The target is a UPF0033 domain-containing protein from Synechococcales.

Target sequence: MSASWADGNPDAQLDLRGIACPLNFIRTKLALERLVPGQILQVDLDRGEPQQQVTQGLESAGHGVTCCDHPEQQGAVRLQVRCHGG

Starting antibody Fv, numbered sequentially along each chain: VH: EVKLVESGGGLVKPGGSLKLSCAASGFTISDHFMSWVRQTPEKRLEWVATIIAYVGSVYSLDSVKGRFTFFRDNARNTLYLQMSSLRSEDTAMYFCSRDGSASLLPYWGQGTLVTVSS VL: DVLMTQTPLSLPVGLGDQASISCRSSQSFDYDDDDDVLEWYLQKPGQSPKLLIYKAYRRDSGVPDRFSGSGSGTDFTLKISRVEAEDLGVYYCFQIGDDTGTFGGGTKLEIK

Folding the sequences together gives this model.
Amino acid sequence: MSASWADGNPDAQLDLRGIACPLNFIRTKLALERLVPGQILQVDLDRGEPQQQVTQGLESAGHGVTCCDHPEQQGAVRLQVRCHGG
Amino acid sequence: EVKLVESGGGLVKPGGSLKLSCAASGFTISDHFMSWVRQTPEKRLEWVATIIAYVGSVYSLDSVKGRFTFFRDNARNTLYLQMSSLRSEDTAMYFCSRDGSASLLPYWGQGTLVTVSS
Amino acid sequence: DVLMTQTPLSLPVGLGDQASISCRSSQSFDYDDDDDVLEWYLQKPGQSPKLLIYKAYRRDSGVPDRFSGSGSGTDFTLKISRVEAEDLGVYYCFQIGDDTGTFGGGTKLEIK
């Protein structure tokens, strides 16, 4: 497959900065259900509670999550989410 | 088959308490976003709360915070809603709902009626 | 807070007529092409609400093709091309916004 963590090119993207819990996690879950195992969803989130809740929920569901500082906004993070197969 | 059955509704006086249940079958409750939605006598629908999949954090309508407590019992595959300090405006049919692949509220139970009256 | 306004509140129609229901939100929900979170529900008499349309225009499984949704941003429409007796009930729009979800006030579809 061409989709790869190492390539930095996600299969889908969500910008959820400014979106509070639980809507940010709801939207992330819905986006992941459109992907197949191994595909990557990139998610931009506000730092703090959004980052914590969404990351914890995704990891509890078995997805792989990597978090980095957002390249353009100090108060935001960027997640790379590897879709877990069902 | 996804099935949701609410129970525990009844007549209660203002300031009183009531515990609602939502028994789920056909799926594992902790794998899904679970919500409570109520319908007033005027037929207005109002989202009340969502319990997040896996984590179980609860997000609820401001007017019920501190009065309503939401529980998820994974062993019994059942949601509970403990209501206290009930007010007349809490009178409604209470539904529980489960998320779907593309939407938040595609599965609904039949509801349980709560009446708050002197 | 997001306000969802439905019009009309009551819609009498003849069997076989077209019906059109409008939903307007106080905020736009168009974050991306697939981020419209507007849904339409039908509650038939004595029943719980049923999902008809999600993502503004996509029919849920088993929903007849006479139902169609359209619109974006703040203005959305549900159309029924040929009203049948089983279409009677109250229609609600619903959106998942920046806060919690919000329902419109409802539109009662009835046979004149």
């Amino acid at each position: 497959m061409s989709a790869s963590w190492a390539d930095g090119n996600p299969d889908a993207q969500l910008d959820l900065r400014g979106i509070a819990c639980p809507l940010n996690f709801i939207r992330t879950k819905l986006a992941l259900e459109r992907l197949v195992p191994g595909q990557i969803l990139q998610v931009d989130l506000d730092r703090g509670e959004p980052q914590q809740q969404v990351t914890q929920g995704l990891e509890s569901a078995g997805h792989g999550v990597t978090c980095c500082d957002h390249p353009e906004q100090q108060g935001a993070v960027r997640l790379q989410v590897r879709c877990h197969g069902g | 088959e996804v099935k949701l059955v609410e129970s525990g509704g009844g007549l209660v006086k203002p300031g009183g308490s009531l515990k609602l249940s939502c028994a789920a079958s056909g799926f594992t409750i902790s794998d899904h976003f679970m919500s409570w939605v109520r319908q007033t006598p005027e037929k207005r629908l109002e989202w009340v709360a969502t319990i997040i999949a896996y984590v179980g954090s609860v997000y609820s309508l401001d007017s019920v915070k501190g009065r309503f407590t939401f529980f998820r019992d994974n062993a019994r595959n059942t949601l509970y809603l403990q209501m206290s300090s009930l007010r007349s405006e809490d009178t409604a049919m209470y539904f529980c709902s489960r998320d779907g692949s593309a939407s938040l509220l595609p599965y609904w139970g039949q509801g349980t009626l709560v009446t708050v009256s002197s | 807070d997001v306000l969802m306004t439905q019009t009309p509140l009551s819609l009498p129609v003849g069997l076989g007529d077209q019906a059109s229901i409008s939903c307007r939100s106080s905020q736009s929900f168009d974050y991306d092409d697939d981020d419209d979170v507007l849904e339409w529900y039908l509650q038939k008499p004595g029943q719980s609400p049923k999902l008809l349309i999600y993502k503004a225009y996509r029919r849920d499984s088993g929903v007849p093709d006479r139902f169609s949704g359209s619109g974006s941003g703040t203005d959305f429409t549900l159309k029924i091309s040929r009203v049948e007796a089983e279409d009677l009930g109250v229609y609600y729009c619903f959106q998942i916004g920046d806060d919690t979800g919000t329902f419109g006030g409802g539109t009662k579809l009835e046979i004149k």

The structures and binding effects described here may be plausible, but all were computed and none was measured.

## Mutant 1

The first mutant combined heavy-chain V55K+S103T with light-chain D98E. V55 had rested against the target's Q56, while S103 only grazed target L30, and D98 target A20 and L23.

Predicted binding was stronger than for the starting design, and all three mutations were kept. Light-chain E98 packed against target I19, whereas heavy-chain K55 made only faint contact and T103 nothing steady. Glutamate's extra reach may have helped, but the whole pose shifted, so no single mutation could be credited.

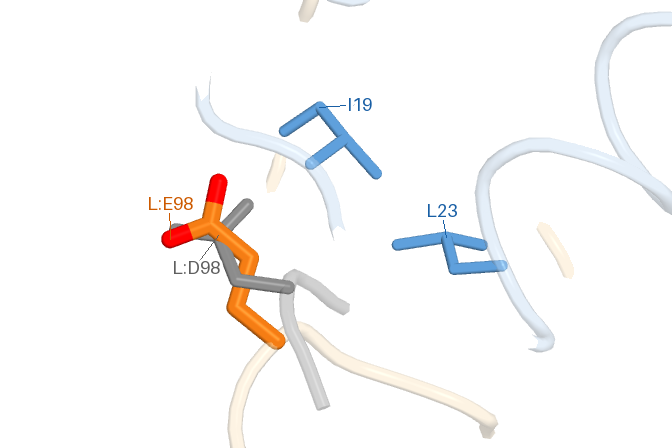
Light-chain D98E is shown near target I19 and L23, with the old side chain gray, the new one orange and target residues blue. Here and below, any dashes link polar atoms that lie close in one sampled model; the text follows the consensus of the predictions, so the two can differ.

## Mutant 2

Light-chain R58K changed a CDR-L2 arginine that formed a salt bridge with target E33 and lay near the like-charged target R34.

This mutant ranked lower than the best design so far. The lysine hardly reached E33. Both residues are positive, but arginine's longer side chain and broad guanidinium group probably suited the distance to this glutamate better.

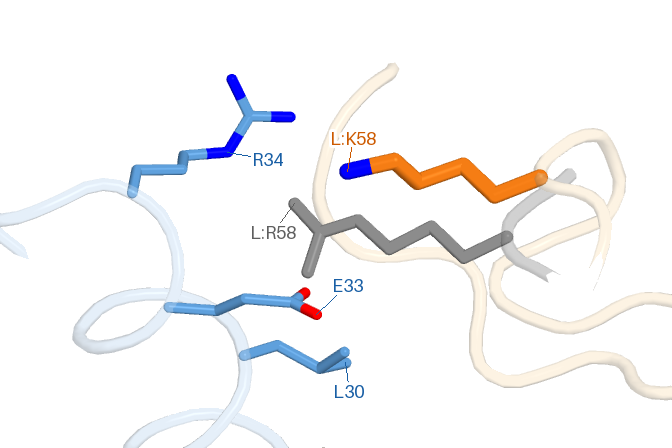
Light-chain R58K is shown with target L30, E33 and R34.

## Mutant 3

Next came heavy-chain K55R+A102L with light-chain Y57R. K55 had brushed target Q52 and Q53, A102 had packed against target K29 and L30, and Y57 had hydrogen-bonded to target R34.

The predicted effect was negative. Heavy-chain R55 remained peripheral, and the larger L102 found no new partners. Light-chain R57 made no lasting contact, and nearby light-chain Y54 lost its hold on target L30 and E33. Replacing a hydrogen-bond partner of R34 with another positive charge may have been part of the cost.

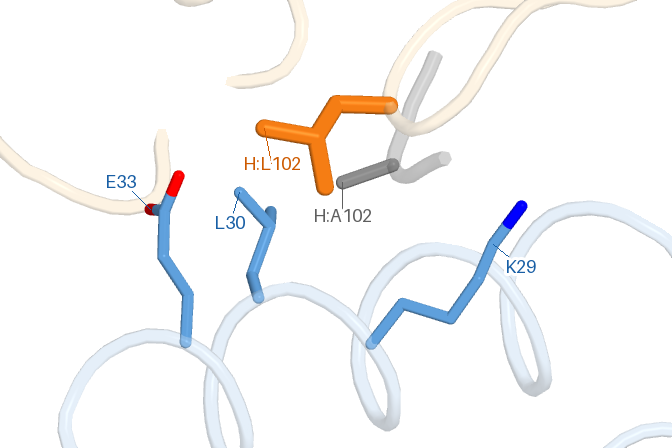
Heavy-chain A102L is shown with target K29, L30 and E33.

## Mutant 4

Light-chain D32E+Y54K+Y57K altered one residue without steady contacts and two tyrosines. Y54, in the framework, had packed against target L30 and E33 and hydrogen-bonded to E33; Y57 had hydrogen-bonded to target R34.

The mutant was far inferior by the score. The complex could not be modelled with confidence, so its contacts could not be read. Possibly two flexible lysines were poor substitutes for aromatic rings, and added too much positive charge near R34.

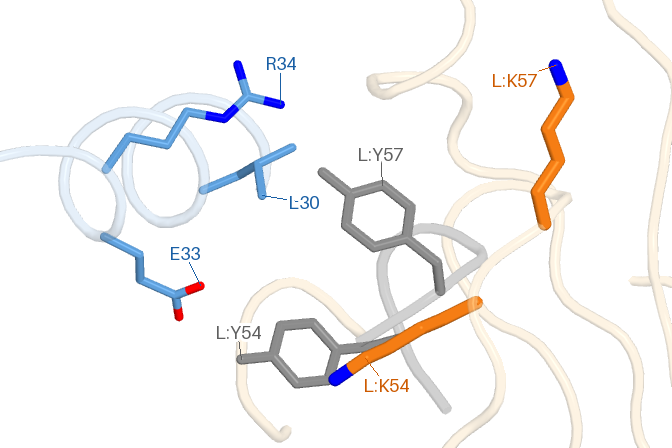
Light-chain Y54K+Y57K is shown with target L30, E33 and R34.

## Mutant 5

Heavy-chain S57K replaced a CDR-H2 serine that hydrogen-bonded to target E49.

It ranked higher and became the best design so far. The lysine lay along E49 and formed a salt bridge with it, while heavy-chain Y54 moved from target G57 and S60 toward Q52 and Q53. As the only mutation, S57K accounted for the gain, most likely by giving an acidic residue a long, oppositely charged partner.

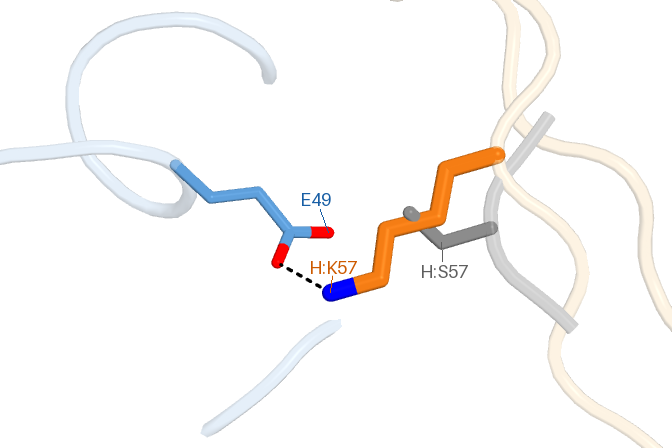
Heavy-chain S57K is shown with target E49.

## Mutant 6

Heavy-chain Y59F+S101P was paired with light-chain D35F. Y59 had packed on target C21 and hydrogen-bonded to E49, S101 had made a backbone hydrogen bond with target K29, and D35 had formed a salt bridge with target R27.

Predicted binding was weaker. Heavy-chain F59 kept C21 but lacked the hydroxyl for E49, and P101 only skimmed K29. Light-chain F35 traded the salt bridge for packing on target L14. Each mutation removed a polar interaction, and together these losses probably outweighed the gains, which included a salt bridge between heavy-chain D99 and target K29.

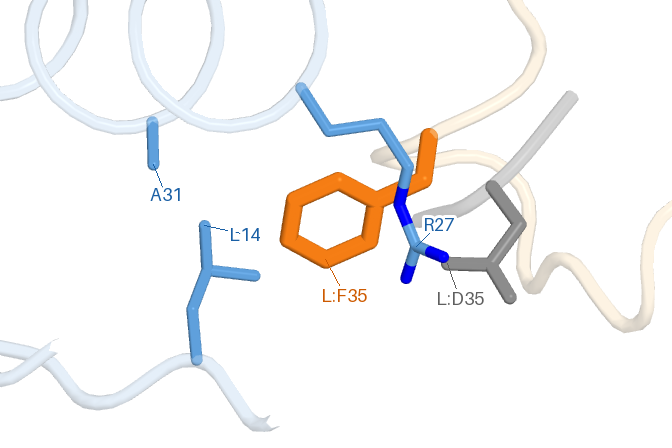
Light-chain D35F is shown with target L14, R27 and A31.

## Mutant 7

This mutant joined heavy-chain Y54Q+S101R to light-chain D99G. Y54 had contacted target E49, Q52 and Q53, S101 had its backbone bond to target K29, and D99 had lightly touched target A20 and C21.

The predicted effect was strongly positive, and all three were carried forward. Heavy-chain R101 kept the K29 bond, added hydrogen bonds to the backbone of target L32 and L35, and packed on G85. Arginine is well suited to reaching backbone carbonyls near the end of a helix. Light-chain G99 bonded backbone to backbone with target C21, perhaps because losing the side chain let the loop approach. Heavy-chain Q54 merely brushed target S60, while heavy-chain I52 settled on target P22 and F25, and F33 on I26. The gain belonged to the three mutations as a set.

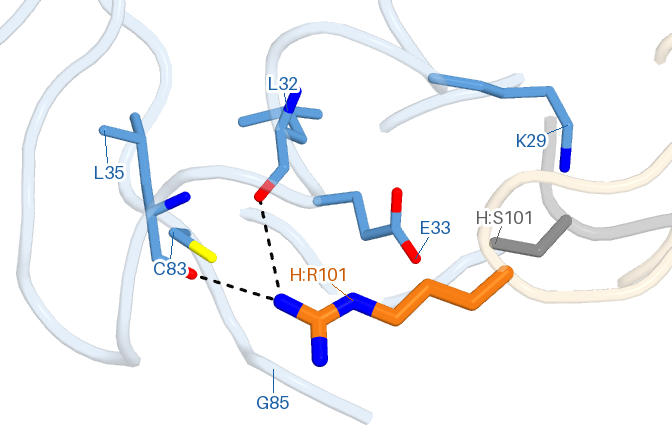
Heavy-chain S101R is shown with target K29, L32, E33, L35, C83 and G85.

## Mutant 8

Heavy-chain I52V removed one carbon from the isoleucine seated against target P22 and F25.

The mutant ranked much worse than the best design so far. Valine left both partners for target Q53. The damage spread, with heavy-chain F33 losing target I26 and heavy-chain K57 its backbone bond to Q53. Isoleucine's exact shape apparently helped hold the surrounding loops in place on this hydrophobic patch.

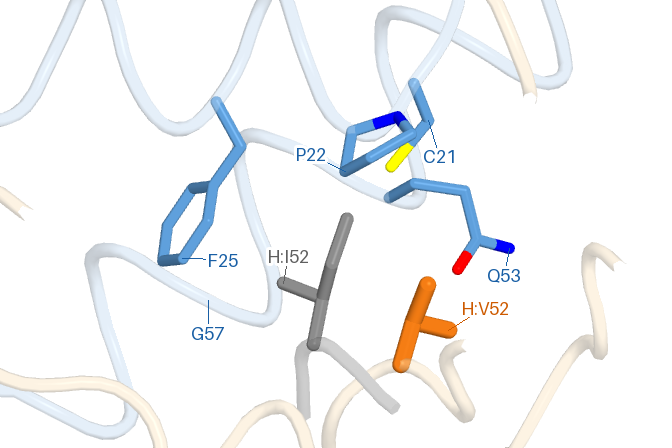
Heavy-chain I52V is shown with target C21, P22, F25, Q53 and G57.

## Mutant 9

Heavy-chain D31S+K57T was combined with light-chain E98D. D31 had grazed target S60 and A61, K57 had held the salt bridge to target E49, and E98 had packed against target L23.

By the score, this mutant was inferior. Heavy-chain S31 gained a hydrogen bond to the S60 backbone, but T57 gave up E49, and the shorter light-chain D98 made only glancing contacts. Light-chain D33 also lost its salt bridge to target R27. The result was consistent with the value of K57 seen in mutant 5.

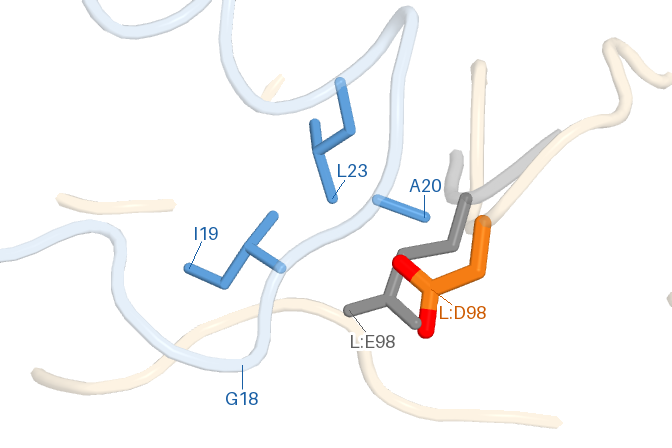
Light-chain E98D is shown with target G18, I19, A20 and L23.

## Mutant 10

Here heavy-chain H32Y+D99E accompanied light-chain R58K. H32 had no steady partner, D99 had packed against target K29 and formed a salt bridge with it, and R58 had bridged to target E33.

Predicted binding was much weaker. Heavy-chain Y32 remained out of contact, and E99 kept the salt bridge without the packing. Light-chain K58 again fell short of E33, and heavy-chain R101 lost its bonds to target L32 and L35. R58K had already been costly alone; the longer acid at heavy-chain 99 may also have displaced CDR-H3.

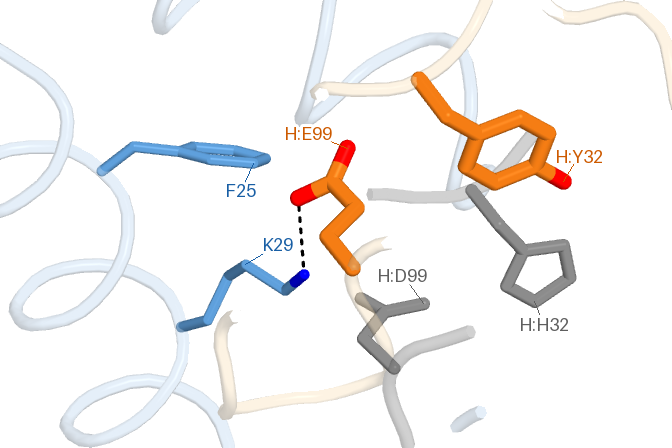
Heavy-chain D99E+H32Y is shown with target F25 and K29.

## Mutant 11

The mutations were heavy-chain K55T+R101Q and light-chain G101S. K55 had scarcely touched target Q56, R101 had engaged target K29, L32, L35 and G85, and G101 had no stable contact.

This combination ranked lower. Heavy-chain T55 hydrogen-bonded to target Q53 and light-chain S101 brushed target P22, but heavy-chain Q101 retained only the backbone bond to K29. Heavy-chain I52 also slipped off target P22 and F25. Glutamine can donate hydrogen bonds, yet probably lacked the reach to replace arginine.

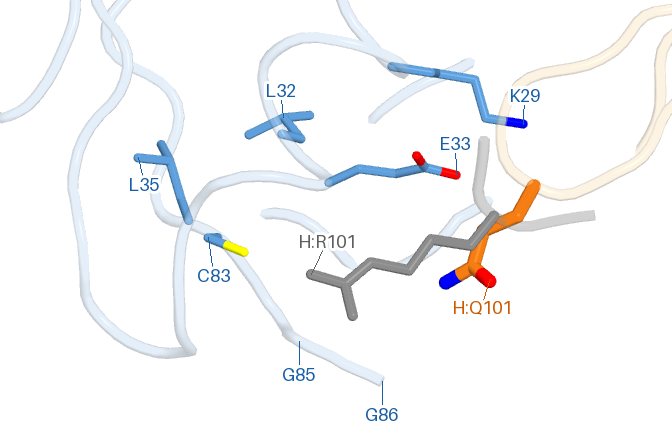
Heavy-chain R101Q is shown with target K29, L32, E33, L35, C83, G85 and G86.

## Mutant 12

Heavy-chain K55V+K57S+R101S restored three starting residues. K55 had been marginal near target Q56, whereas K57 had paired with target E49 and R101 had reached target L32, L35 and G85.

The predicted effect was large and negative. Heavy-chain V55 was just as marginal, S57 bonded to target Q53 but not E49, and S101 kept only the K29 bond. Several light-chain contacts disappeared too. The two short serines likely could not span the gaps that lysine and arginine had crossed.

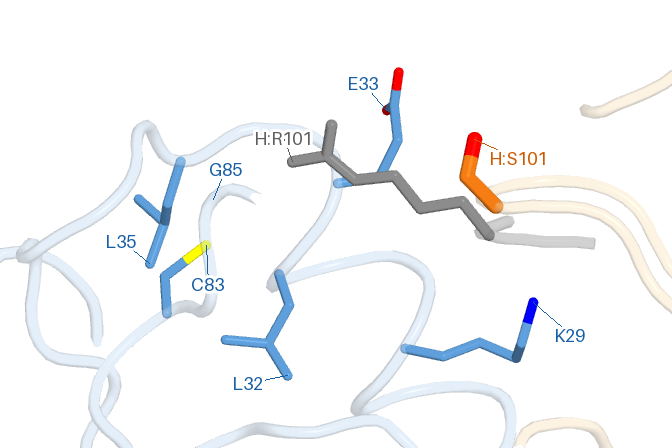
Heavy-chain R101S is shown with target K29, L32, E33, L35, C83 and G85.

## Mutant 13

Heavy-chain G56L came with light-chain D33G+K55S. G56 had grazed target Q53 and Q56. D33 had packed on target L14, formed a salt bridge with R27 and made a backbone bond to R34. K55 had packed on target L30, bonded to its backbone and bridged to E33, though close to the positive R34.

The mutant ranked far lower. Heavy-chain L56 and light-chain G33 held no steady contacts, and light-chain S55 only brushed L30. Stripping two charged partners from this target helix probably cost much more than any relief of repulsion from R34.

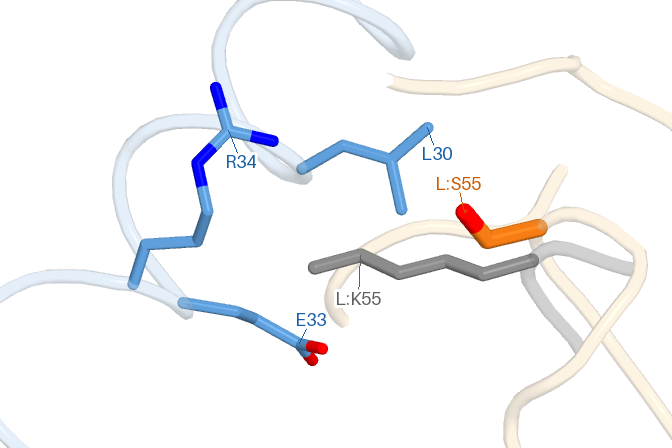
Light-chain K55S is shown with target L30, E33 and R34.

## Mutant 14

Heavy-chain F33Y+I52L was tried with light-chain G99R. F33 had packed on target F25 and I26, I52 on target P22 and F25, and G99 had bonded to the backbone of target C21.

Binding was predicted to be far weaker. Heavy-chain Y33 moved onto P22 and F25, and L52 onto target C21 and Q53. Light-chain R99 lost the backbone bond. Like valine, leucine failed to reproduce isoleucine's packing, suggesting that shape mattered beyond hydrophobicity, although the other mutations may have contributed.

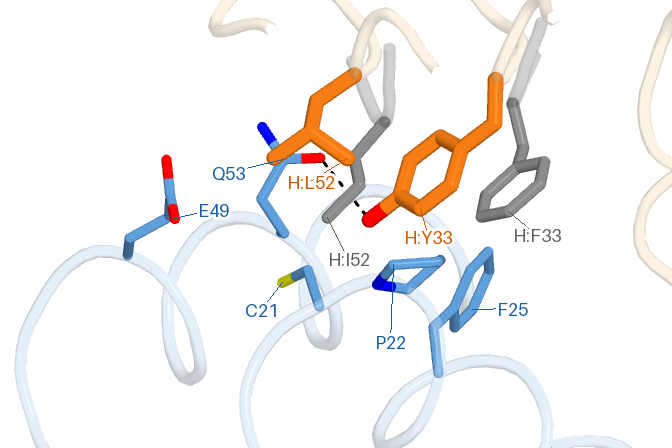
Heavy-chain I52L+F33Y is shown with target C21, P22, F25, E49 and Q53, with the old binder laid onto the new pose.

## Mutant 15

Heavy-chain D31F+K57Y+R101W introduced three aromatic residues. D31 had lightly touched target S60 and A61, K57 had engaged target E49 and Q53, and R101 had bonded to target K29, L32 and L35.

It was markedly inferior by the score. Heavy-chain F31 and Y57 found no steady partners. W101 kept the K29 bond and packed on target L32, E33 and H63, but lost the other hydrogen bonds. Aromatic bulk seemed unable to replace the polar interactions at these sites.

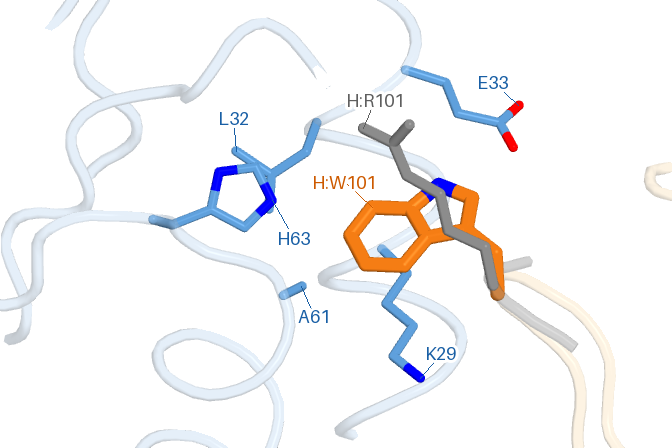
Heavy-chain R101W is shown with target K29, L32, E33, A61 and H63, with the old binder laid onto the new pose.

## Mutant 16

Heavy-chain Y59M+D99E was joined by light-chain Y54S. Y59 had packed on target C21, P22 and E49 and hydrogen-bonded to E49. D99 had paired with target K29, and Y54 had both packed on and bonded to target E33.

The mutant ranked much worse. Heavy-chain M59 barely reached C21, E99 again kept only the salt bridge, and light-chain S54 lost contact. Each tyrosine had offered a ring for packing and a hydroxyl for a glutamate, a double role that neither replacement appeared able to fill.

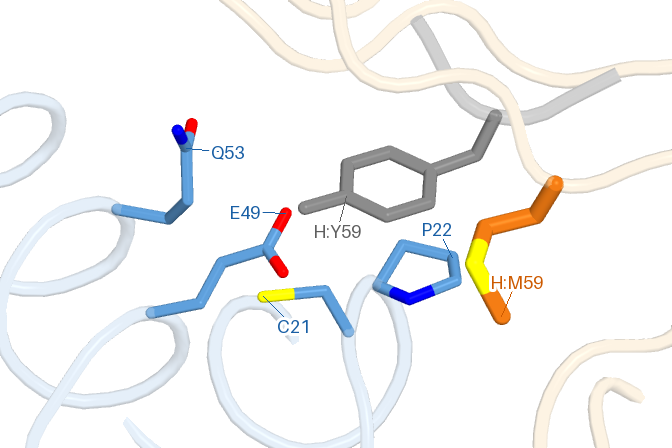
Heavy-chain Y59M is shown with target C21, P22, E49 and Q53.

## Mutant 17

Light-chain D35L changed a CDR-L1 aspartate that by now packed on target L30 and formed a salt bridge with R34.

The predicted effect was about neutral, and the mutation was not kept. Leucine packed against target L30, A31 and R34, and light-chain V37 gained contact with target L23. The added nonpolar contact plausibly balanced the lost salt bridge.

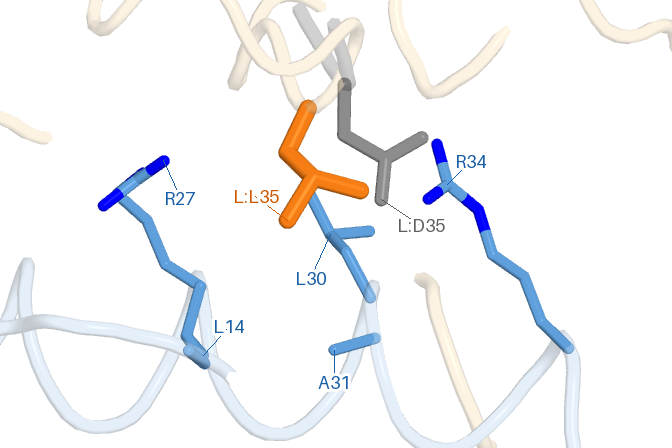
Light-chain D35L is shown with target L14, R27, L30, A31 and R34.

## What the predictions favored

The best design overall was mutant 7, which ranked far higher than the start and had a confidently modelled interface. It carried heavy-chain Y54Q+V55K+S57K+S101R+S103T and light-chain D98E+D99G.

Final sequence: VH: EVKLVESGGGLVKPGGSLKLSCAASGFTISDHFMSWVRQTPEKRLEWVATIIAQKGKVYSLDSVKGRFTFFRDNARNTLYLQMSSLRSEDTAMYFCSRDGRATLLPYWGQGTLVTVSS VL: DVLMTQTPLSLPVGLGDQASISCRSSQSFDYDDDDDVLEWYLQKPGQSPKLLIYKAYRRDSGVPDRFSGSGSGTDFTLKISRVEAEDLGVYYCFQIGEGTGTFGGGTKLEIK

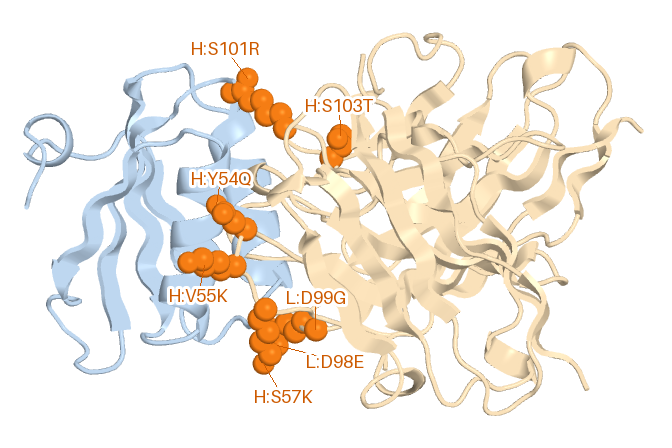
The final complex is shown with the target pale blue, the binder pale orange and side chains that differ from the start as orange spheres.

The predictions favored closely fitted hydrophobic side chains on the target's P22, F25 and I26, supplied by heavy-chain I52 and F33, with heavy-chain L104 and light-chain V37 and I96 also on I26. Around this patch they favored complementary charges: heavy-chain K57 for target E49, heavy-chain D99 for K29, light-chain D33 for R27, and light-chain K55 and R58 for E33. Tyrosines at heavy-chain 59 and light-chain 54 suited the two target glutamates. The best design also engaged the target's backbone, through a long arginine at heavy-chain 101 and a glycine at light-chain 99.

Single mutations gave the firmest evidence, supporting heavy-chain I52 and K57 and light-chain R58, and showing that light-chain 35 accepted either aspartate or leucine. The other preferences rested on combined mutations or modelled contacts. Overall, the predictions argued against shortening the long charged side chains, exchanging them for aromatics, or removing the contacting tyrosines. Even conservative swaps, such as heavy-chain I52V and light-chain R58K, were disfavored where fit or reach mattered.